This site asks a binder to pair with the exposed backbone of a strand, cover nonpolar side chains set among charged ones, and meet a polar loop nearby. The target is an HTH LytTR-type domain-containing protein from Arcticibacterium luteifluviistationis, and the binder is a nanobody. All structures here are models, and every outcome is a prediction drawn from scoring the modeled interface, not a measurement.

Target sequence: MKILNQPKFLNQTEPSMISHLQASSNYTVLTMKNGKKLISAYHLKTFEILFSDEDFIRINRANLVNSSFIKRTVLSDHGIYIQLKNKEEILIPRRRKAMLQEKYPNLFTTSQTTL

Starting nanobody: QVQLQESGGGLVQAGGSLRLSCAASGNTSINLVTGWYRQAPGKERELVASILDERIIYYADSVKGRFTISRDNAKNTVYLQMNSLKPEDTAVYYCAAQEYYYDGSRIIIDVNYIYWGQGTQVTVSS

Backbone model:
């Protein structure tokens, strides 16, 4: 029998306070909009499910991002990135471009052509 | 400040063609990536095609080979030529644009600000 509870810190944390979540080895690092970091033993996929009704976007295997924290799309010779409000850049994997463009068209008004 | 005005929508039989136009006015000296979106009743808005320049063009899989996006810079107008129309193409078609700029060799687009047109109805009868 597995008894899974949501992480206890979510009892006092609104999802809107989270800027992004990053997978790190066997745990998830949650970065708050104020820059504070929280560590959870739950996998990133658990949070993707818990936040499925929220405005979070799974960019790649390691990154789940609050859409309100995304600032820009960057087209470069090395691929397409999103830029967060803290200037961190996250690569959009080639295999996810079409899906993300379909679901989140505001990220991808531009061509999917890589330079 | 940029204003977008769509035209060219209407009623057409399946297999027919329409050409949508998106005329930009206001501050037209800025760099714009322009796209066509559509929204059918009860569905989410979807990106159909977009153009940054003649080399950077996107088409949704559902319209590839049937739709062509193009730009006339002299008229500040983006066109969507829609051929072989199907009833599934019935929707309100919206023109949208975002400013872009270069940072070195990179192209930067602000995802939180979009200019929108008012929409034009396309109805494809069977």
């Amino acid at each position: 029998m597995k008894i899974l509870n949501q992480p206890k810190f979510l009892n006092q944390t609104e999802p809107s306070m989270i800027s992004h979540l990053q997978a790190s080895s066997n745990y998830t690092v949650l970065t708050m909009k104020n820059g504070k970091k929280l560590i959870s033993a739950y996998h990133l996929k658990t949070f993707e499910i818990l936040f499925s009704d929220e405005d979070f976007i799974r960019i790649n295997r390691a990154n789940l991002v609050n859409s309100s924290f995304i600032k820009r799309t960057v087209l470069s010779d090395h691929g397409i990135y999103i830029q967060l409000k803290n200037k961190e850049e996250i690569l959009i994997p080639r295999r996810r471009k079409a899906m993300l463009q379909e679901k989140y068209p505001n990220l991808f008004t531009t061509s999917q052509t890589t330079l | 400040q940029v204003q977008l005005q769509e035209s060219g929508g209407g009623l057409v039989q399946a297999g027919g063609s329409l050409r949508l136009s998106c005329a930009a006015s206001g501050n037209t000296s800025i760099n714009l990536v322009t796209g066509w979106y559509r929204q059918a009743p009860g569905k989410e808005r979807e990106l159909v095609a977009s153009i940054l320049d003649e080399r950077i063009i996107y088409y949704a899989d559902s319209v590839k080979g049937r739709f062509t996006i193009s730009r006339d810079n002299a008229k500040n107008t983006v066109y969507l030529q829609m051929n072989s129309l199907k009833p599934e193409d019935t929707a309100v078609y919206y023109c949208a644009a975002q400013e872009y700029y270069y940072d070195g060799s990179r192209i930067i687009i602000d995802v939180n600000y979009i200019y929108w047109g008012q929409g034009t109805q396309v109805t494809v009868s069977s």

Numbering runs sequentially along each chain, without an antibody scheme. The binder's CDR3 lies along the target's strand from K71 to L75, while CDR1, CDR2 and the framework meet the target around P105 and T109. Each round makes one swap in the parent sequence, the best design so far.

## Round 1: Y101F

What happens when CDR3 position 101 loses its hydroxyl? Y101F scores above the parent sequence and is carried forward. The tyrosine hydrogen-bonds to the target's R72, whereas phenylalanine packs against it. A ring resting on arginine may matter more than an exposed hydrogen bond.

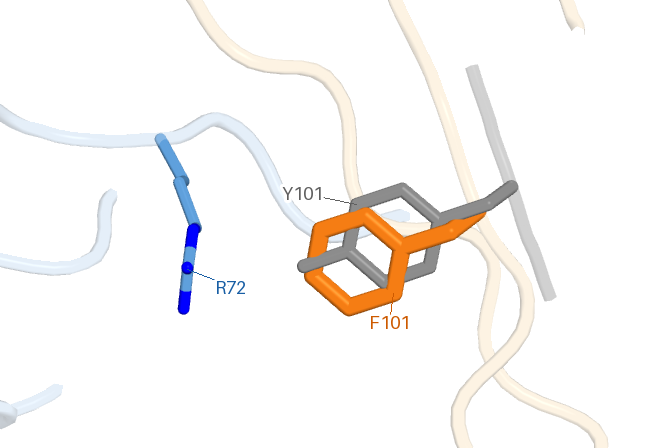
Y101F beside the target's R72, with the old side chain gray, the new one orange and target residues blue. Dashes in these pictures mark polar contacts in a single prediction; a bond that most other predictions lack is treated as absent in the text.

## Round 2: I109T

How does threonine fare at CDR3 position 109? I109T is predicted to bind far worse. Isoleucine pairs its backbone with the target's T73 and packs on L75, but the variant finds no reliable placement. Threonine keeps the branched shape, yet is probably too small and polar to cover leucine.

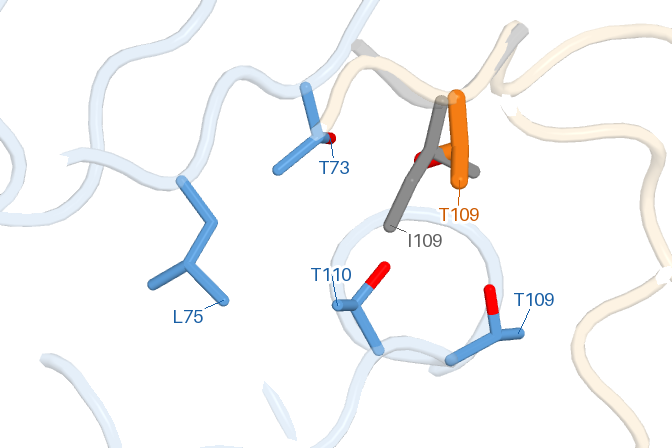
I109T with target residues T73, L75, T109 and T110.

## Round 3: Y58I

Can isoleucine replace the ring at CDR2 position 58? Y58I is strongly disfavored by the calculation. Tyrosine rests on the target's Q101, while isoleucine meets T110, S111 and Q112 instead. Binder residues Y37, L47 and V111 also lose packing on P105, T109 and K71 respectively, suggesting a wider shift.

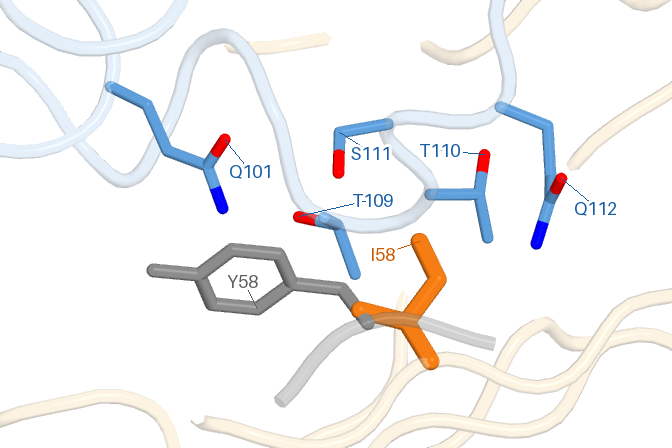
Y58I with the target's Q101 and T109 to Q112.

## Round 4: F101I

Is an aliphatic side chain enough at binder position 101? F101I is inferior by the score. Phenylalanine's packing on the target's R72 gives way to no lasting contact, and the binder's I107 stops packing on L75. Isoleucine seems to lack the reach or the flat face needed.

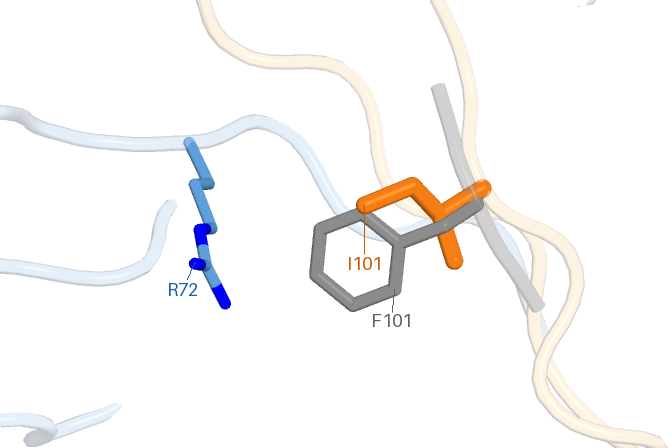
F101I beside the target's R72.

## Round 5: Y58P

What does proline do at binder position 58? Y58P scores below the parent sequence. Packing moves from the target's Q101 to Q112, and the binder's I57 gains contact with T110. These additions apparently do not make up for tyrosine, and proline also constrains the backbone.

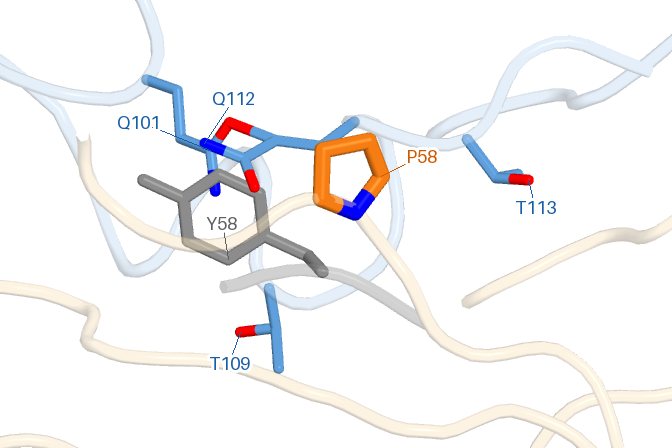
Y58P with target residues Q101, T109, Q112 and T113.

## Round 6: F101A

What if binder position 101 shrinks to a methyl group? The calculation disfavors F101A. Alanine makes no consistent target contact where phenylalanine covers R72. Together with the isoleucine result, this points to the aromatic ring as the useful feature.

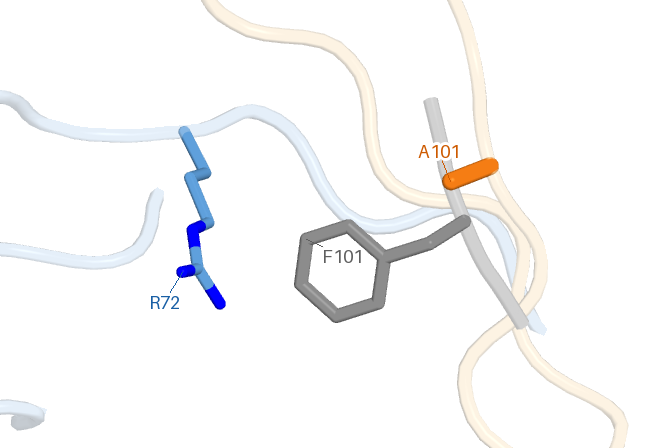
F101A beside the target's R72.

## Round 7: R106D

How does reversing the charge at CDR3 position 106 play out? R106D scores far below the parent sequence. Arginine lies across the target's V74 and S76 and forms a salt bridge with E89, while the variant yields no dependable pose. Aspartate would remove the long chain and bring a like charge toward E89.

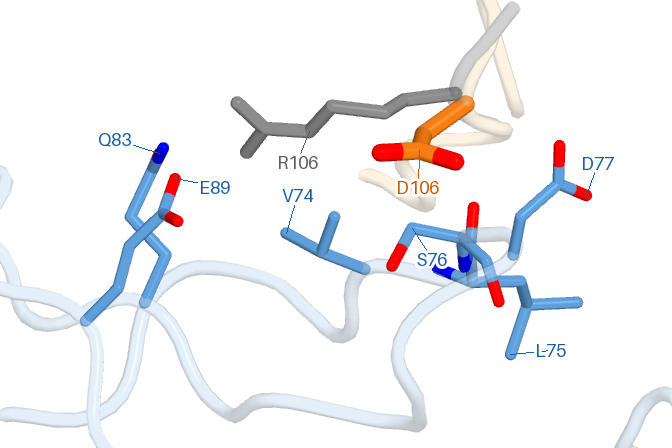
R106D laid onto the parent's pose, with target residues including V74, S76 and E89.

## Round 8: V111T

Can a hydroxyl stand in for a methyl at CDR3 position 111? V111T is far inferior by the score. Valine packs among the target's I70, K71, R72, T73 and L107. Threonine keeps the backbone pairing with K71 and adds hydrogen bonds to the K71 and R72 backbone, but stops packing on I70 and K71. The binder's I107 gains contact with L115. The likely cost is placing a polar group in a largely nonpolar hollow.

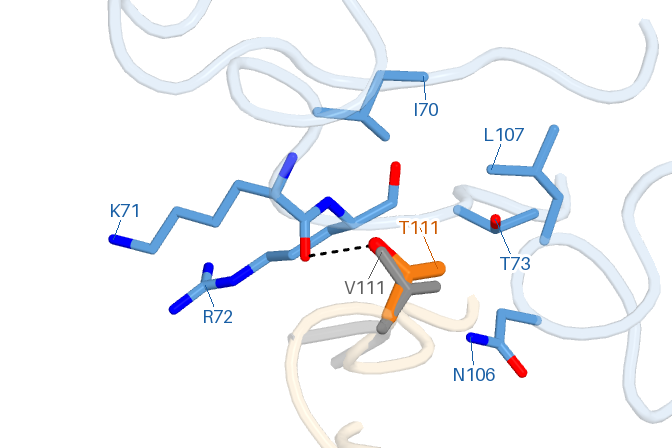
V111T with the target's I70 to T73, N106 and L107.

## Round 9: V33Y

What does a larger residue bring to CDR1 position 33? V33Y is predicted to bind worse. Valine packs on the target's T110, whereas tyrosine packs on both T109 and T110 and hydrogen-bonds to their backbone and to the T109 side chain. The richer contacts do not explain the decline.

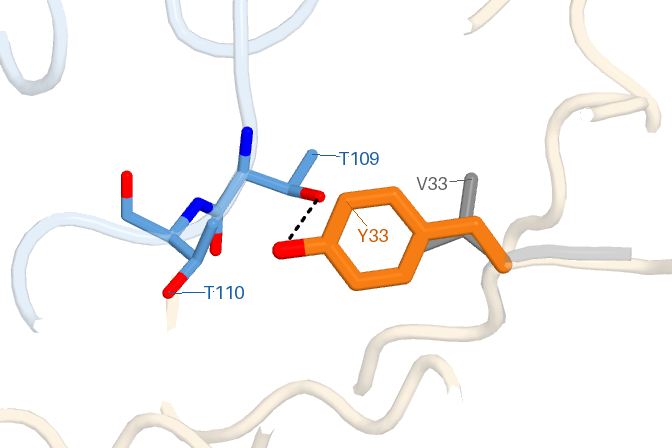
V33Y with target residues T109 and T110.

## Round 10: I57F

How does a ring fare at CDR2 position 57? I57F is superior by the score and joins Y101F in the parent sequence. Isoleucine has no regular target contact, and phenylalanine only grazes T110 and Q112. It may cover a little more of that loop, but such light contact explains little.

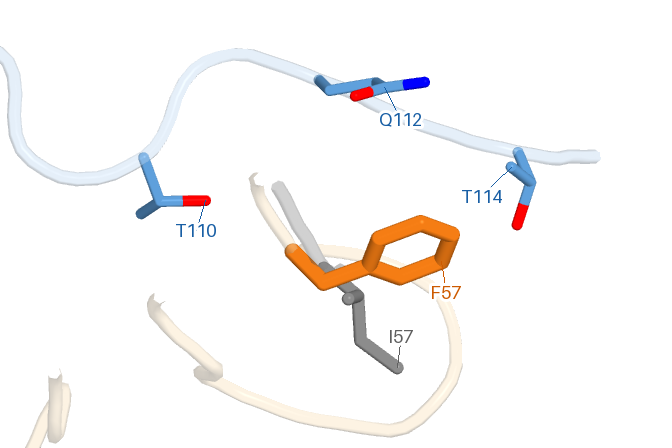
I57F with target residues T110, Q112 and T114.

## Round 11: I109T

How does threonine at binder position 109 behave with F57 present? I109T again scores far below the parent sequence. This time the backbone pairing with the target's T73 is visible, but packing shifts from L75 to T110, and the binder's Q98 loses its hydrogen bond to the N106 backbone. Strand pairing alone seems insufficient without nonpolar cover for L75.

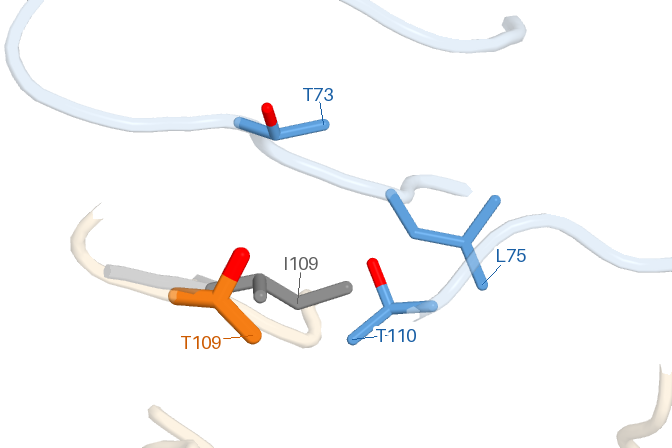
I109T with target residues T73, L75 and T110.

## Round 12: Y58P

What does proline at binder position 58 do next to F57? The calculation strongly disfavors Y58P here. Contact with the target's Q101 disappears, and proline merely brushes S111. In the binder, I56 loses packing on T110, L47 gains it, and Q98 gains a hydrogen bond to the T109 backbone. This rearrangement appears not to replace the ring.

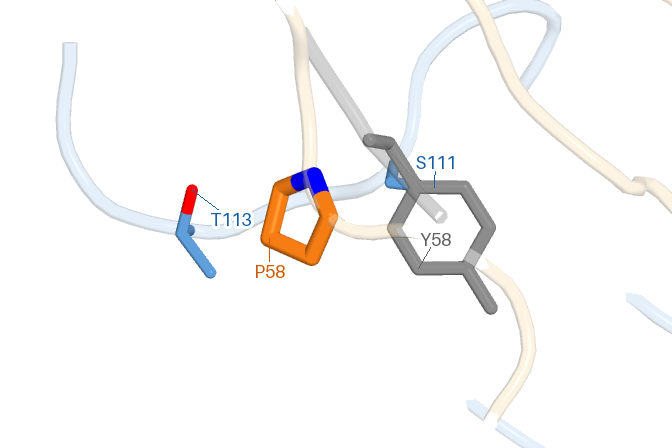
Y58P, with the old binder laid onto the new pose, beside target residues S111 and T113.

## Round 13: R106L

Can a nonpolar residue serve at binder position 106? R106L is predicted to bind far worse, and the model cannot place it with confidence. Leucine might cover the target's V74, as arginine does, but cannot pair with E89. With aspartate also faring badly, length and positive charge together look important.

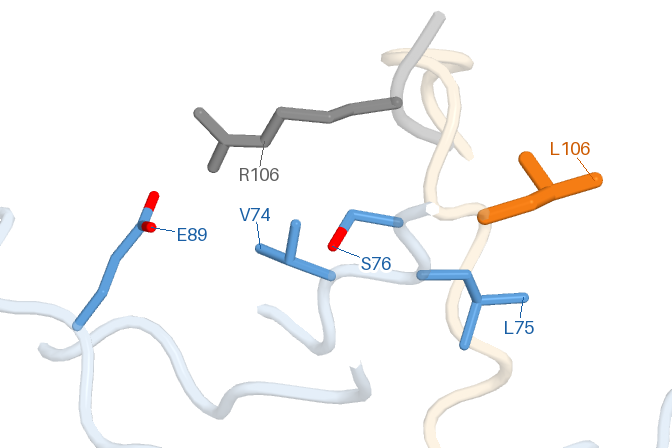
R106L laid onto the parent's pose, with target residues V74, L75, S76 and E89.

## Round 14: Y58Q

What about an amide at binder position 58? Y58Q scores below the parent sequence. Glutamine trades packing on the target's Q101 for hydrogen bonds to Q101, S111 and the backbone of T109 and S111, and it packs on T110. Every replacement tried here trails tyrosine, so its broad ring probably matters more than extra polar contacts.

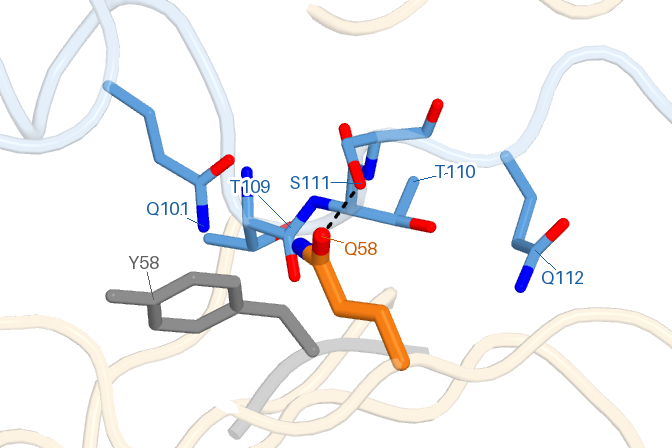
Y58Q with the target's Q101 and T109 to Q112.

## Round 15: N112E

What does a negative charge do at CDR3 position 112? N112E is favored by the calculation and enters the parent sequence. Asparagine hydrogen-bonds to the backbone of the target's K71, whereas glutamate packs on K71 and forms salt bridges with K71 and K85. The binder's I56 also gains packing on L115. Matching these lysines with an acid plausibly accounts for the gain.

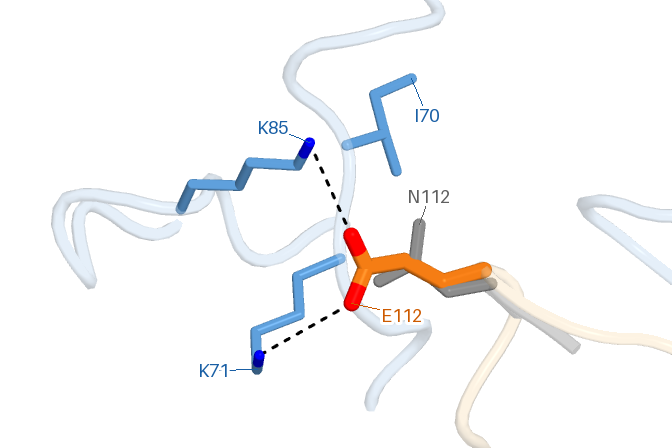
N112E with target residues I70, K71 and K85.

## Round 16: I108E

And a negative charge at CDR3 position 108? I108E scores about level with the parent sequence, so isoleucine stays. Glutamate keeps the packing on the target's R72 and V74 and adds a salt bridge with R72, but sits near the target's E89. Attraction and repulsion may cancel. Elsewhere, the binder's V33 and E112 gain packing on T110 and K85 respectively, while I56 loses L75 and L115.

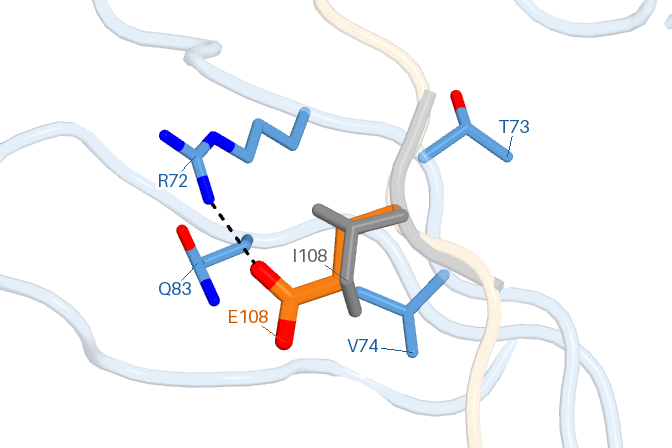
I108E with target residues R72, T73, V74 and Q83.

## What the target wants

The best design carries I57F + Y101F + N112E. It scores far above the starting nanobody, and its interface is predicted with confidence.

Final nanobody: QVQLQESGGGLVQAGGSLRLSCAASGNTSINLVTGWYRQAPGKERELVASILDERIFYYADSVKGRFTISRDNAKNTVYLQMNSLKPEDTAVYYCAAQEYFYDGSRIIIDVEYIYWGQGTQVTVSS

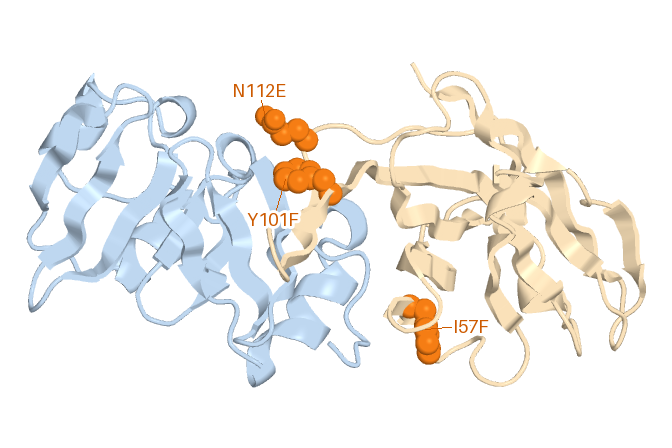
The final complex, with the target pale blue, the binder pale orange and the changed side chains as orange spheres.

The predictions favor a CDR3 whose I107, I109 and V111 pair backbones with the target's L75, T73 and K71. They favor nonpolar side chains at binder position 109, over L75, and at 111, against I70 and L107. Around this core, they prefer arginine at 106 facing the target's E89, glutamate at 112 facing K71 and K85, and phenylalanine at 101 on R72. Binder position 108 accepts isoleucine or glutamate.

Outside CDR3, the calculation favors tyrosine at binder position 58, on the target's Q101, phenylalanine at 57, near Q112, and valine over tyrosine at 33. It argues against threonine at 109 or 111, giving up the arginine at 106 or the rings at 58 and 101, and assuming that more hydrogen bonds make a better design.